The target is an OmpA-like domain-containing protein from an unclassified Acinetobacter, and the sequence used here may be just one domain of it. The site spans one face of a helix, a neighbouring strand and nearby loops, and the binder is a nanobody. Every structure and outcome here is a prediction, and none comes from measurement.

Target sequence: MIPVNFRLNTQFSLNQAEQQIIDAVLKNRIIEFESGSAILAASGVQILDEMAVVLKRVRGKKVKILGHTDSSGDADKNIILSQQRADAVKTYLIHKNIPAESLSTEGLGSNKPVADNTTSEGRKKNRRIEFEVL

Starting nanobody: QVQLQESGGGLVQPGGSLRLSCAASGFILKNYAMRWYRQAPGEEREFVAFIGRKKSLKNYADSVKGRFTISRDNGKNTLYLQMNSLKPEDTAVYFCVASDKDGKNSWGQGTQVTVSS

Backbone model:
């Protein structure tokens, strides 16, 4: 009897499979915005069109949209900007017929870096939108 | 030890108002960016409002803009959320959160707000 492993596998499999599908849409691409704003750039719109197709297939799941910045500038303004960017992504997906109640947003500013903020390459990787299946 | 204690929750009719308070102890509130989050039963935490170390830096979730107002009184070491025109979908446990300069968060215990006719 291995109840713990089966319970963990069931919970992780339900979210992990959907998470893998969502991650595959991004393919390490960055959803880009016009400089210093929450206005989606054309490349960001293209990625979100692909994401909307996938999100329609992950029915019954809620998705959190996480906004991030690099560490440049004021930390509090970065939290505001990242929240506004996450909200802009949510608004776009709602216009693509994703149910609003399935989407939530959180702006994390520079609090969760994934790369070195002292390099231009690292800062670009940190200026990102993530999608987390809940 | 840093502690945040929310108060001011309760039962209110749709269209009513509540003012939540978040009292801080063990640290000086003015050095922290502050947020309110809420969590309905069976749901994830949802961002509600943000106020920066400078009081003029404020942001709100679209669902509460124009109805909720975040403020801080650094002299009383207290964060506030004025909630007007309350709707049933505002029903949740409300948490205050303090973020230090390194992004480390300290969470309050939460206060229940119930909007029911």
């Amino acid at each position: 009897m291995i109840p713990v492993n089966f319970r963990l596998n069931t919970q992780f499999s339900l979210n992990q499979a959907e998470q893998q599908i969502i991650d595959a849409v991004l393919k390490n691409r960055i959803i880009e915005f016009e400089s210093g704003s929450a206005i989606l750039a054309a490349s960001g719109v293209q990625i979100l069109d692909e994401m909307a197709v996938v999100l329609k297939r992950v029915r019954g799941k809620k998705v959190k949209i996480l906004g991030h910045t690099d560490s440049s500038g004021d930390a509090d303004k970065n939290i505001i900007l990242s929240q506004q960017r996450a909200d802009a992504v949510k608004t776009y997906l709602i216009h693509k017929n994703i149910p609003a109640e399935s989407l939530s947003t959180e702006g994390l500013g520079s609090n969760k870096p994934v790369a070195d903020n002292t390099t231009s390459e690292g800062r670009k990787k940190n200026r990102r939108i993530e999608f987390e299946v809940l | 030890q840093v502690q945040l204690q929310e108060s001011g929750g309760g039962l209110v009719q749709p269209g009513g108002s509540l003012r939540l308070s978040c009292a801080a102890s063990g640290f000086i509130l003015k050095n922290y960016a502050m947020r309110w989050y809420r969590q309905a039963p069976g749901e994830e935490r949802e961002f509600v409002a943000f106020i920066g170390r400078k009081k003029s830096l404020k942001n709100y979730a679209d669902s509460v803009k124009g109805r909720f107002t975040i403020s801080r009184d650094n002299g009383k070491n207290t964060l506030y959320l004025q909630m007007n025109s309350l709707k049933p979908e505002d029903t949740a446990v409300y948490f205050c959160v303090a973020s230090d300069k390194d992004g480390k968060n300290s969470w309050g215990q939460g206060t229940q707000v119930t909007v029911s006719s």

At the start, the binder's CDR2 loop covers the target helix: Phe50 lies against Asp76, Ile79 and Ile80, and Arg53 pairs with Asp76. On the target strand, Glu106 meets the binder's Arg35 and Tyr37. Numbering is sequential along each chain, with no antibody scheme. Each round edits the parent sequence, the best nanobody so far.

What happens with Ala33→Arg, Arg35→Phe and Arg53→His? Predicted affinity is lower, and the parent sequence stays. In the parent, Ala33 in CDR1 only brushes target Asp76, while Arg35 and Arg53 form salt bridges with target Glu106 and Asp76. The variant cannot be placed reliably on the target. Losing both bridges is a plausible cause, as is crowding at position 33.

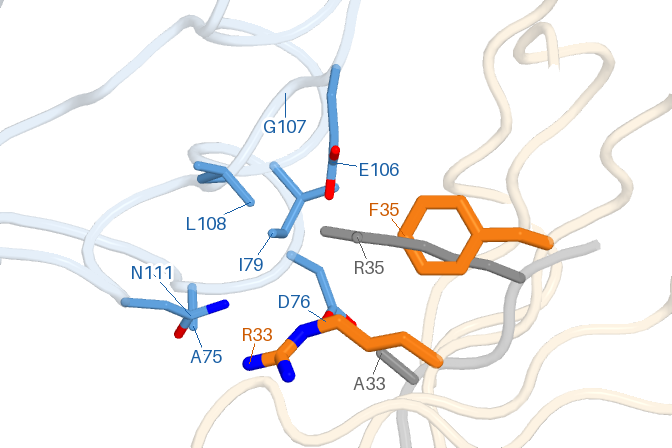
Arg35→Phe and Ala33→Arg near target Asp76, Ile79 and Glu106, with old side chains in gray, new ones in orange and target residues in blue. These views use one predicted model apiece and draw its polar contacts as dashes; only those that persist from model to model count as bonds in the text.

How do Arg53→Lys, Asn59→Lys and Gly103→Asn fare? They give lower predicted affinity and are dropped. Originally Asn59 rests on target Ile80, and Gly103 in CDR3 grazes target Asn111; the new contacts are uncertain. Lysine keeps the charge at 53 but lacks arginine's forked hydrogen-bonding tip, and at 59 it may bring an unwelcome charge against a hydrophobic side chain.

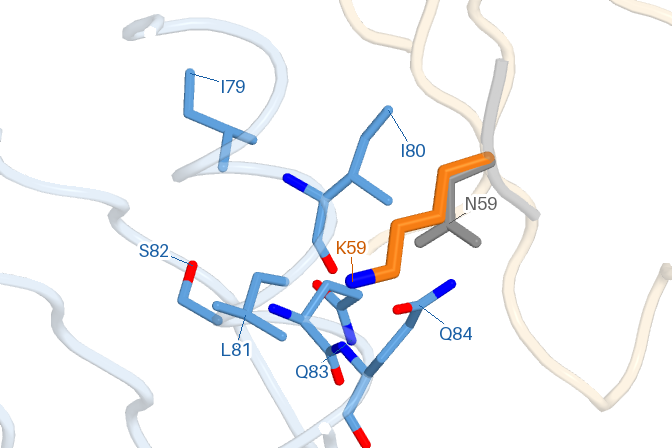
Asn59→Lys, overlaid on the parent's pose, near target Ile80, Gln83 and Gln84.

What does Asn31→Asp do alone? Predicted affinity is about the same, so the parent sequence keeps Asn31. Neither side chain makes a lasting contact with the target from this CDR1 position, which probably explains why the added negative charge matters little.

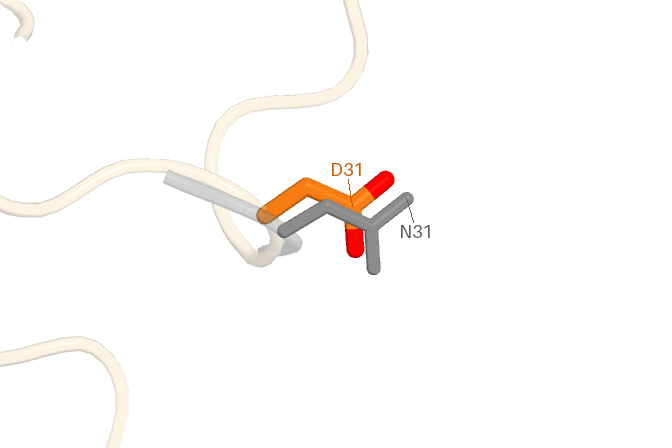
Asn31→Asp, with no target residue close enough to be drawn.

And Phe50→Gly? This edit lowers predicted affinity and is discarded. The phenylalanine ring covers target Asp76, Ile79 and Ile80, whereas glycine has no side chain and leaves the binding arrangement unresolved. The likely cost is lost hydrophobic packing on the two isoleucines, perhaps along with a floppier backbone.

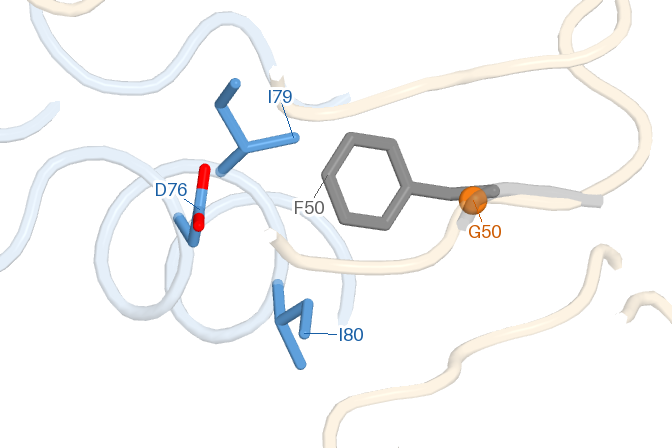
Phe50→Gly beside target Asp76, Ile79 and Ile80.

What follows from Leu57→Gln? Predicted affinity comes out lower, and Leu57 remains. Leucine leans on target Lys77, while the glutamine variant has no dependable placement. A lysine carries a long hydrocarbon stem beneath its charge, and that stem may suit leucine better than a polar amide.

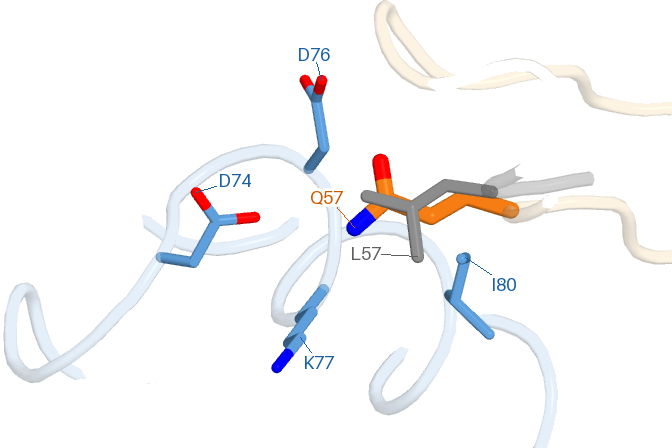
Leu57→Gln near target Asp74, Lys77 and Ile80.

What if Arg35→Asp, Arg53→Met and Leu57→Ile come together? The result is lower predicted affinity, and none is kept. With the variant's contacts unclear, the old ones offer the clues. Aspartate puts a negative charge where arginine paired with target Glu106, methionine cannot form the salt bridge to target Asp76, and isoleucine reshapes the surface that met target Lys77. Any of these could contribute.

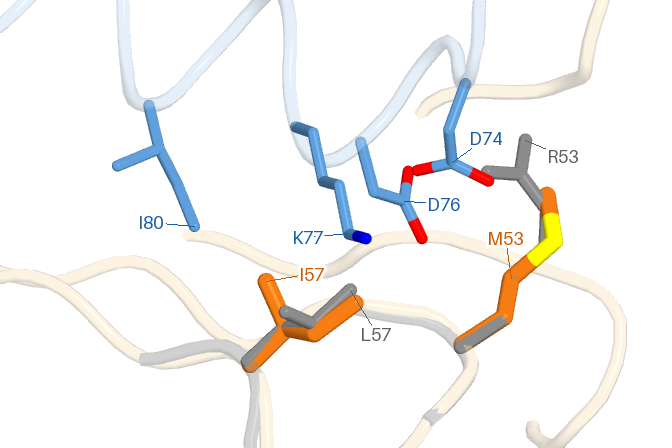
Leu57→Ile and Arg53→Met, overlaid on the parent's pose, near target Asp76 and Lys77.

How does Ala33→Ser compare? Predicted affinity is higher, and Ser33 enters the parent sequence. Alanine brushes target Asp76, and serine lightly touches both Asp76 and Ile79. A small hydroxyl group may suit this boundary between charged and hydrophobic surface, though such faint contacts do not fully explain the gain.

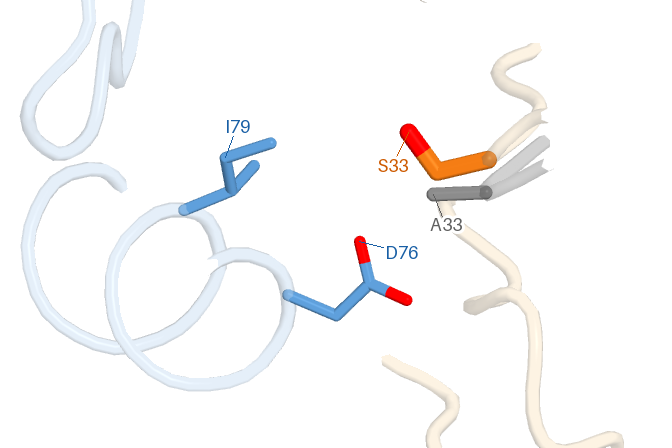
Ala33→Ser beside target Asp76 and Ile79.

What comes of Arg35→Gln, Gly52→His and Asp102→Gly? Predicted affinity is far lower, so the parent sequence is unchanged. No trustworthy complex emerges. Glutamine removes the charge facing target Glu106, and histidine adds a ring where Gly52 sits close to target Asp76. Asp102 only skims target Asn111, but glycine there could loosen CDR3. The round cannot separate these effects.

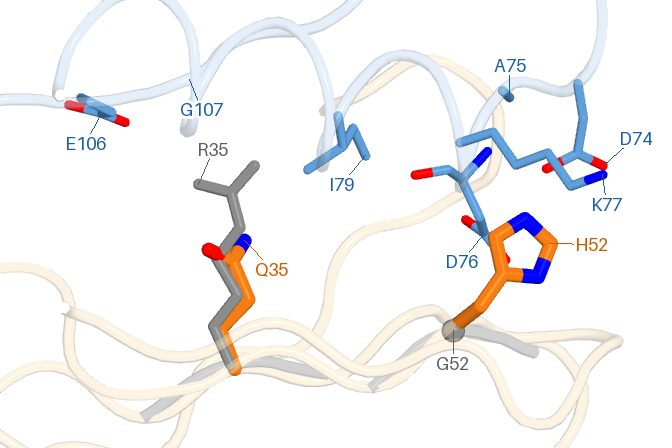
Gly52→His and Arg35→Gln, overlaid on the parent's pose, near target Asp76, Glu106 and Gly107.

Where do Ile28→Thr, Lys58→Leu and Asn105→Arg lead? They lead to higher predicted affinity, and all three are carried forward. Position 28 has no steady target contact before or after, and position 58 stays at the fringe of target Ile80. Arg105 in CDR3, however, forms a salt bridge with target Glu106, where asparagine had no regular partner. That charge pair is the most visible explanation, although the edit is not tested alone.

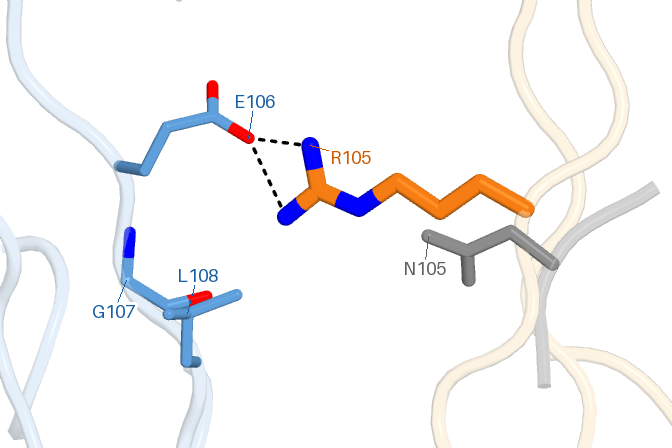
Asn105→Arg beside target Glu106, Gly107 and Leu108.

What about Ser33→Phe, Arg35→Met and Lys54→Gln? This set has far lower predicted affinity and is left behind. Its position on the target is uncertain. Phenylalanine may be too large for serine's place by target Asp76 and Ile79. Methionine cannot supply Arg35's remaining hydrogen bond, to the backbone of target Gly107, and glutamine removes a positive charge near Asp76.

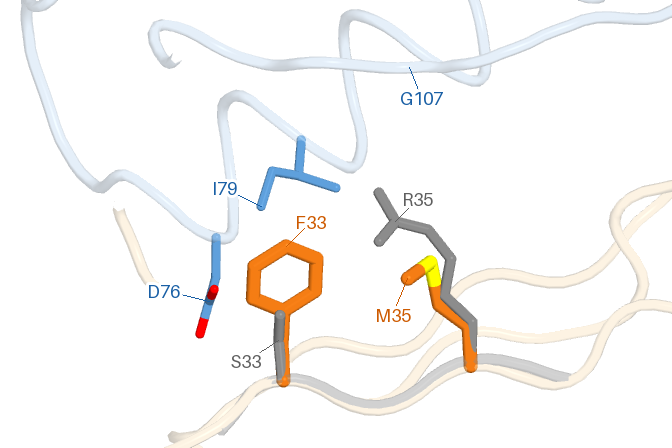
Ser33→Phe and Arg35→Met, overlaid on the parent's pose, near target Asp76, Ile79 and Gly107.

How does the design respond to Phe50→Tyr, Gly103→Thr and Arg105→Pro? Predicted affinity falls a long way, and the parent sequence stands. The new contacts cannot be assigned, but proline gives up the salt bridge to target Glu106 and may distort CDR3. Tyrosine adds a hydroxyl to the ring covering target Ile79 and Ile80, which could be costly to bury, and threonine adds bulk near target Asn111.

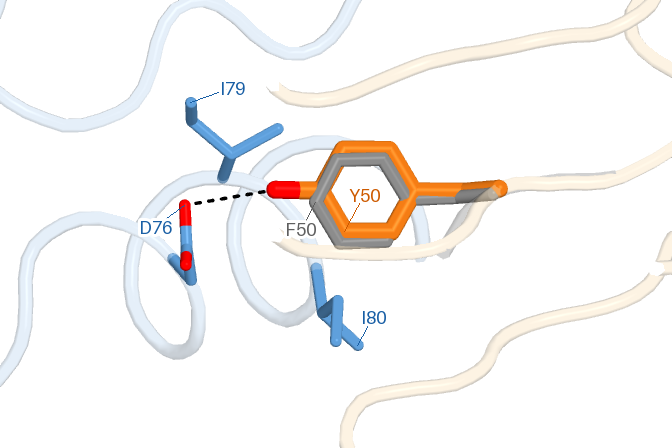
Phe50→Tyr beside target Asp76, Ile79 and Ile80.

What is the effect of Arg35→Leu, Ser99→Leu and Lys104→Asn? Predicted affinity is far higher, and the variant becomes the parent sequence. Leu35 gives up the hydrogen bond to target Gly107 and makes no steady target contact; position 104 makes none with either residue. Leu99 in CDR3 now presses against target Ile79, which serine did not engage, and binder Ser33 gains a hydrogen bond to target Asp76.

A closer fit around the helix plausibly outweighs the lost bond, though no single edit can take the credit. Arg35 is evidently dispensable here, perhaps because Arg105 now serves the strand, so the earlier losses cannot simply be blamed on its removal.

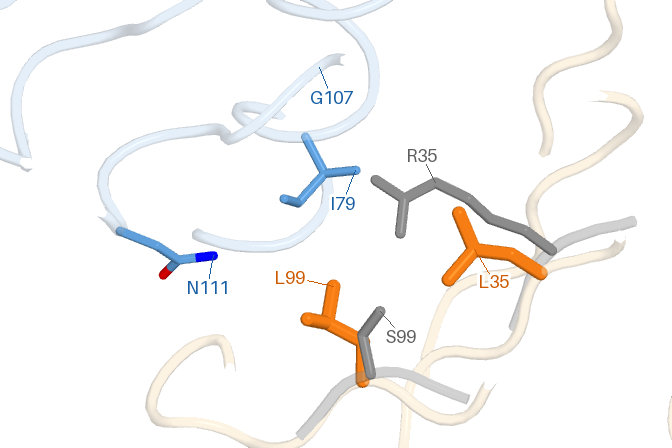
Arg35→Leu and Ser99→Leu near target Ile79, Gly107 and Asn111.

What do Gly52→Asp, Arg53→Glu and Leu58→Asn bring? They bring much lower predicted affinity and are not retained. In the parent, Gly52 lies next to target Asp76, Arg53 holds that aspartate by a salt bridge and a backbone hydrogen bond, and Leu58 grazes target Ile80. The variant finds no clear binding mode, and repulsion between Asp76 and the two new acidic side chains is a likely reason.

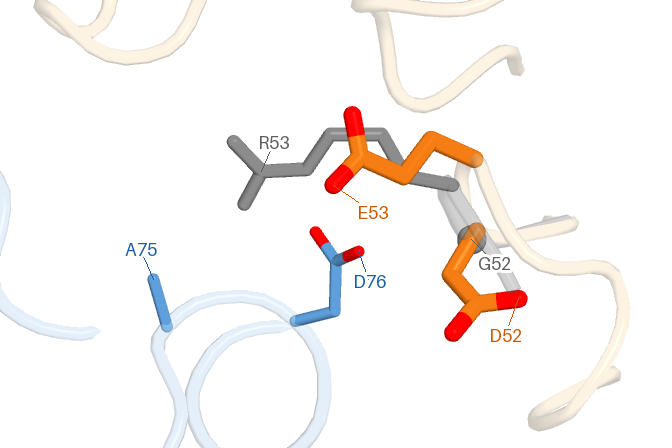
Arg53→Glu and Gly52→Asp, overlaid on the parent's pose, beside target Ala75 and Asp76.

How do Phe50→Trp, Arg53→Lys and Leu57→Val turn out? Predicted affinity is far lower, and the parent sequence carries on. Each edit preserves chemical class but changes shape: a larger ring by target Ile79 and Ile80, a different charged tip for Asp76, and a shorter branch by Lys77. The variant's geometry is unresolved, but the result suggests that fit to the helix matters as well as chemistry.

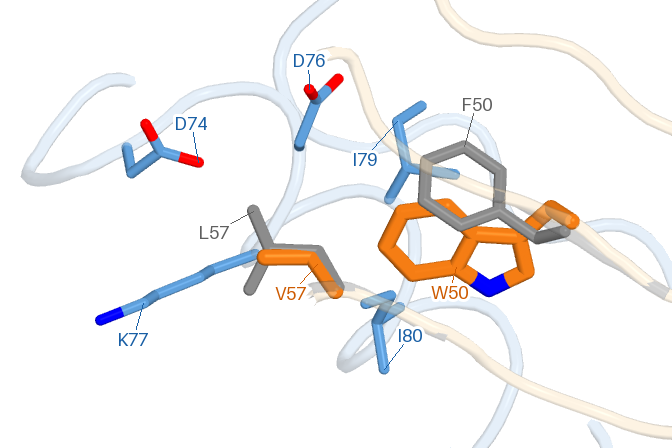
Phe50→Trp and Leu57→Val, overlaid on the parent's pose, near target Lys77, Ile79 and Ile80.

What results from Phe50→Tyr, Gly52→Asn and Arg105→Ser? Far lower predicted affinity results, and the edits are set aside. In this parent, Arg105 lies along target Glu106, pairs with its charge and hydrogen-bonds to the backbone of target Gly107. Serine is short and neutral, so it is unlikely to replace those contacts. The other edits may crowd target Asp76, although no reliable structure confirms this.

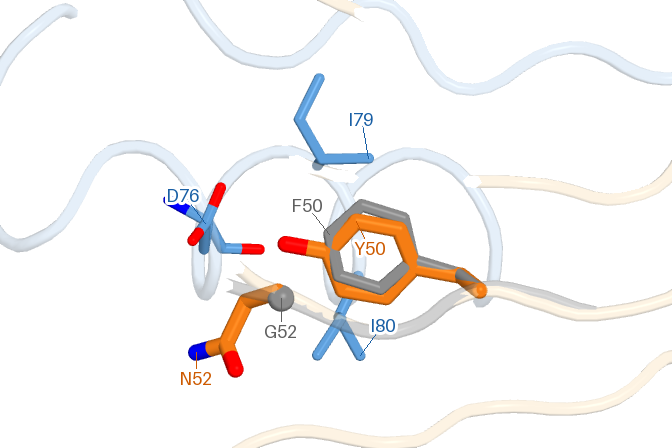
Phe50→Tyr and Gly52→Asn, overlaid on the parent's pose, near target Asp76, Ile79 and Ile80.

What does Ser33→Asn change? Predicted affinity is much lower, so Ser33 stays. Asparagine still hydrogen-bonds to target Asp76, but that aspartate loses its packing with binder Phe50 and its hydrogen bond to the backbone of binder Arg53. New framework contacts, Glu43 with target Glu101 and Glu44 with target Lys62, do not compensate. The larger side chain seems to keep its own bond at its neighbours' expense.

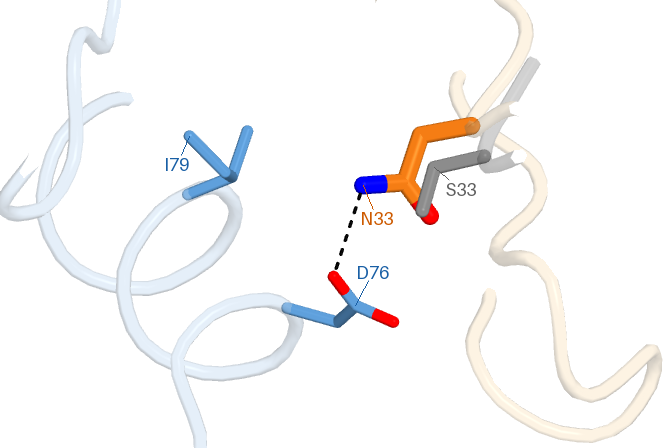
Ser33→Asn beside target Asp76 and Ile79.

The best design overall carries Ile28→Thr, Ala33→Ser, Arg35→Leu, Lys58→Leu, Ser99→Leu, Lys104→Asn and Asn105→Arg. Its predicted affinity is far higher than that of the starting nanobody, and its interface is modelled with confidence.

Final nanobody: QVQLQESGGGLVQPGGSLRLSCAASGFTLKNYSMLWYRQAPGEEREFVAFIGRKKSLLNYADSVKGRFTISRDNGKNTLYLQMNSLKPEDTAVYFCVALDKDGNRSWGQGTQVTVSS

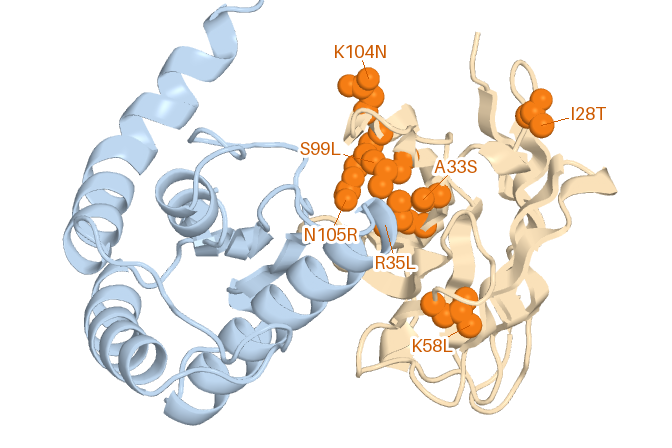
The whole final complex, with the target in pale blue, the binder in pale orange and side chains that differ from the start as orange spheres.

Against this target, the predictions favor hydrophobic cover for the helix: binder Phe50 on target Ile79 and Ile80, Leu99 on Ile79, and Leu57 on Lys77. They also favor partners for the two acidic residues, with target Asp76 met by Arg53 and a small hydrogen-bonding Ser33, and target Glu106 met by Arg105, which also reaches the Gly107 backbone. Around this core, binder Asn59 contacts target Ile80 and Gln84, and the framework adds Phe47 on target Gln83, Gly42 on Lys62, and Glu44 on Ser104 and Leu134.

Single edits support the choices at binder positions 33, 50 and 57, and argue against enlarging Ser33, stripping the ring from Phe50 or making Leu57 polar. Grouped edits suggest, less firmly, keeping Gly52 small, keeping arginine at 53 and 105, and avoiding acidic side chains that face target Asp76 or Glu106.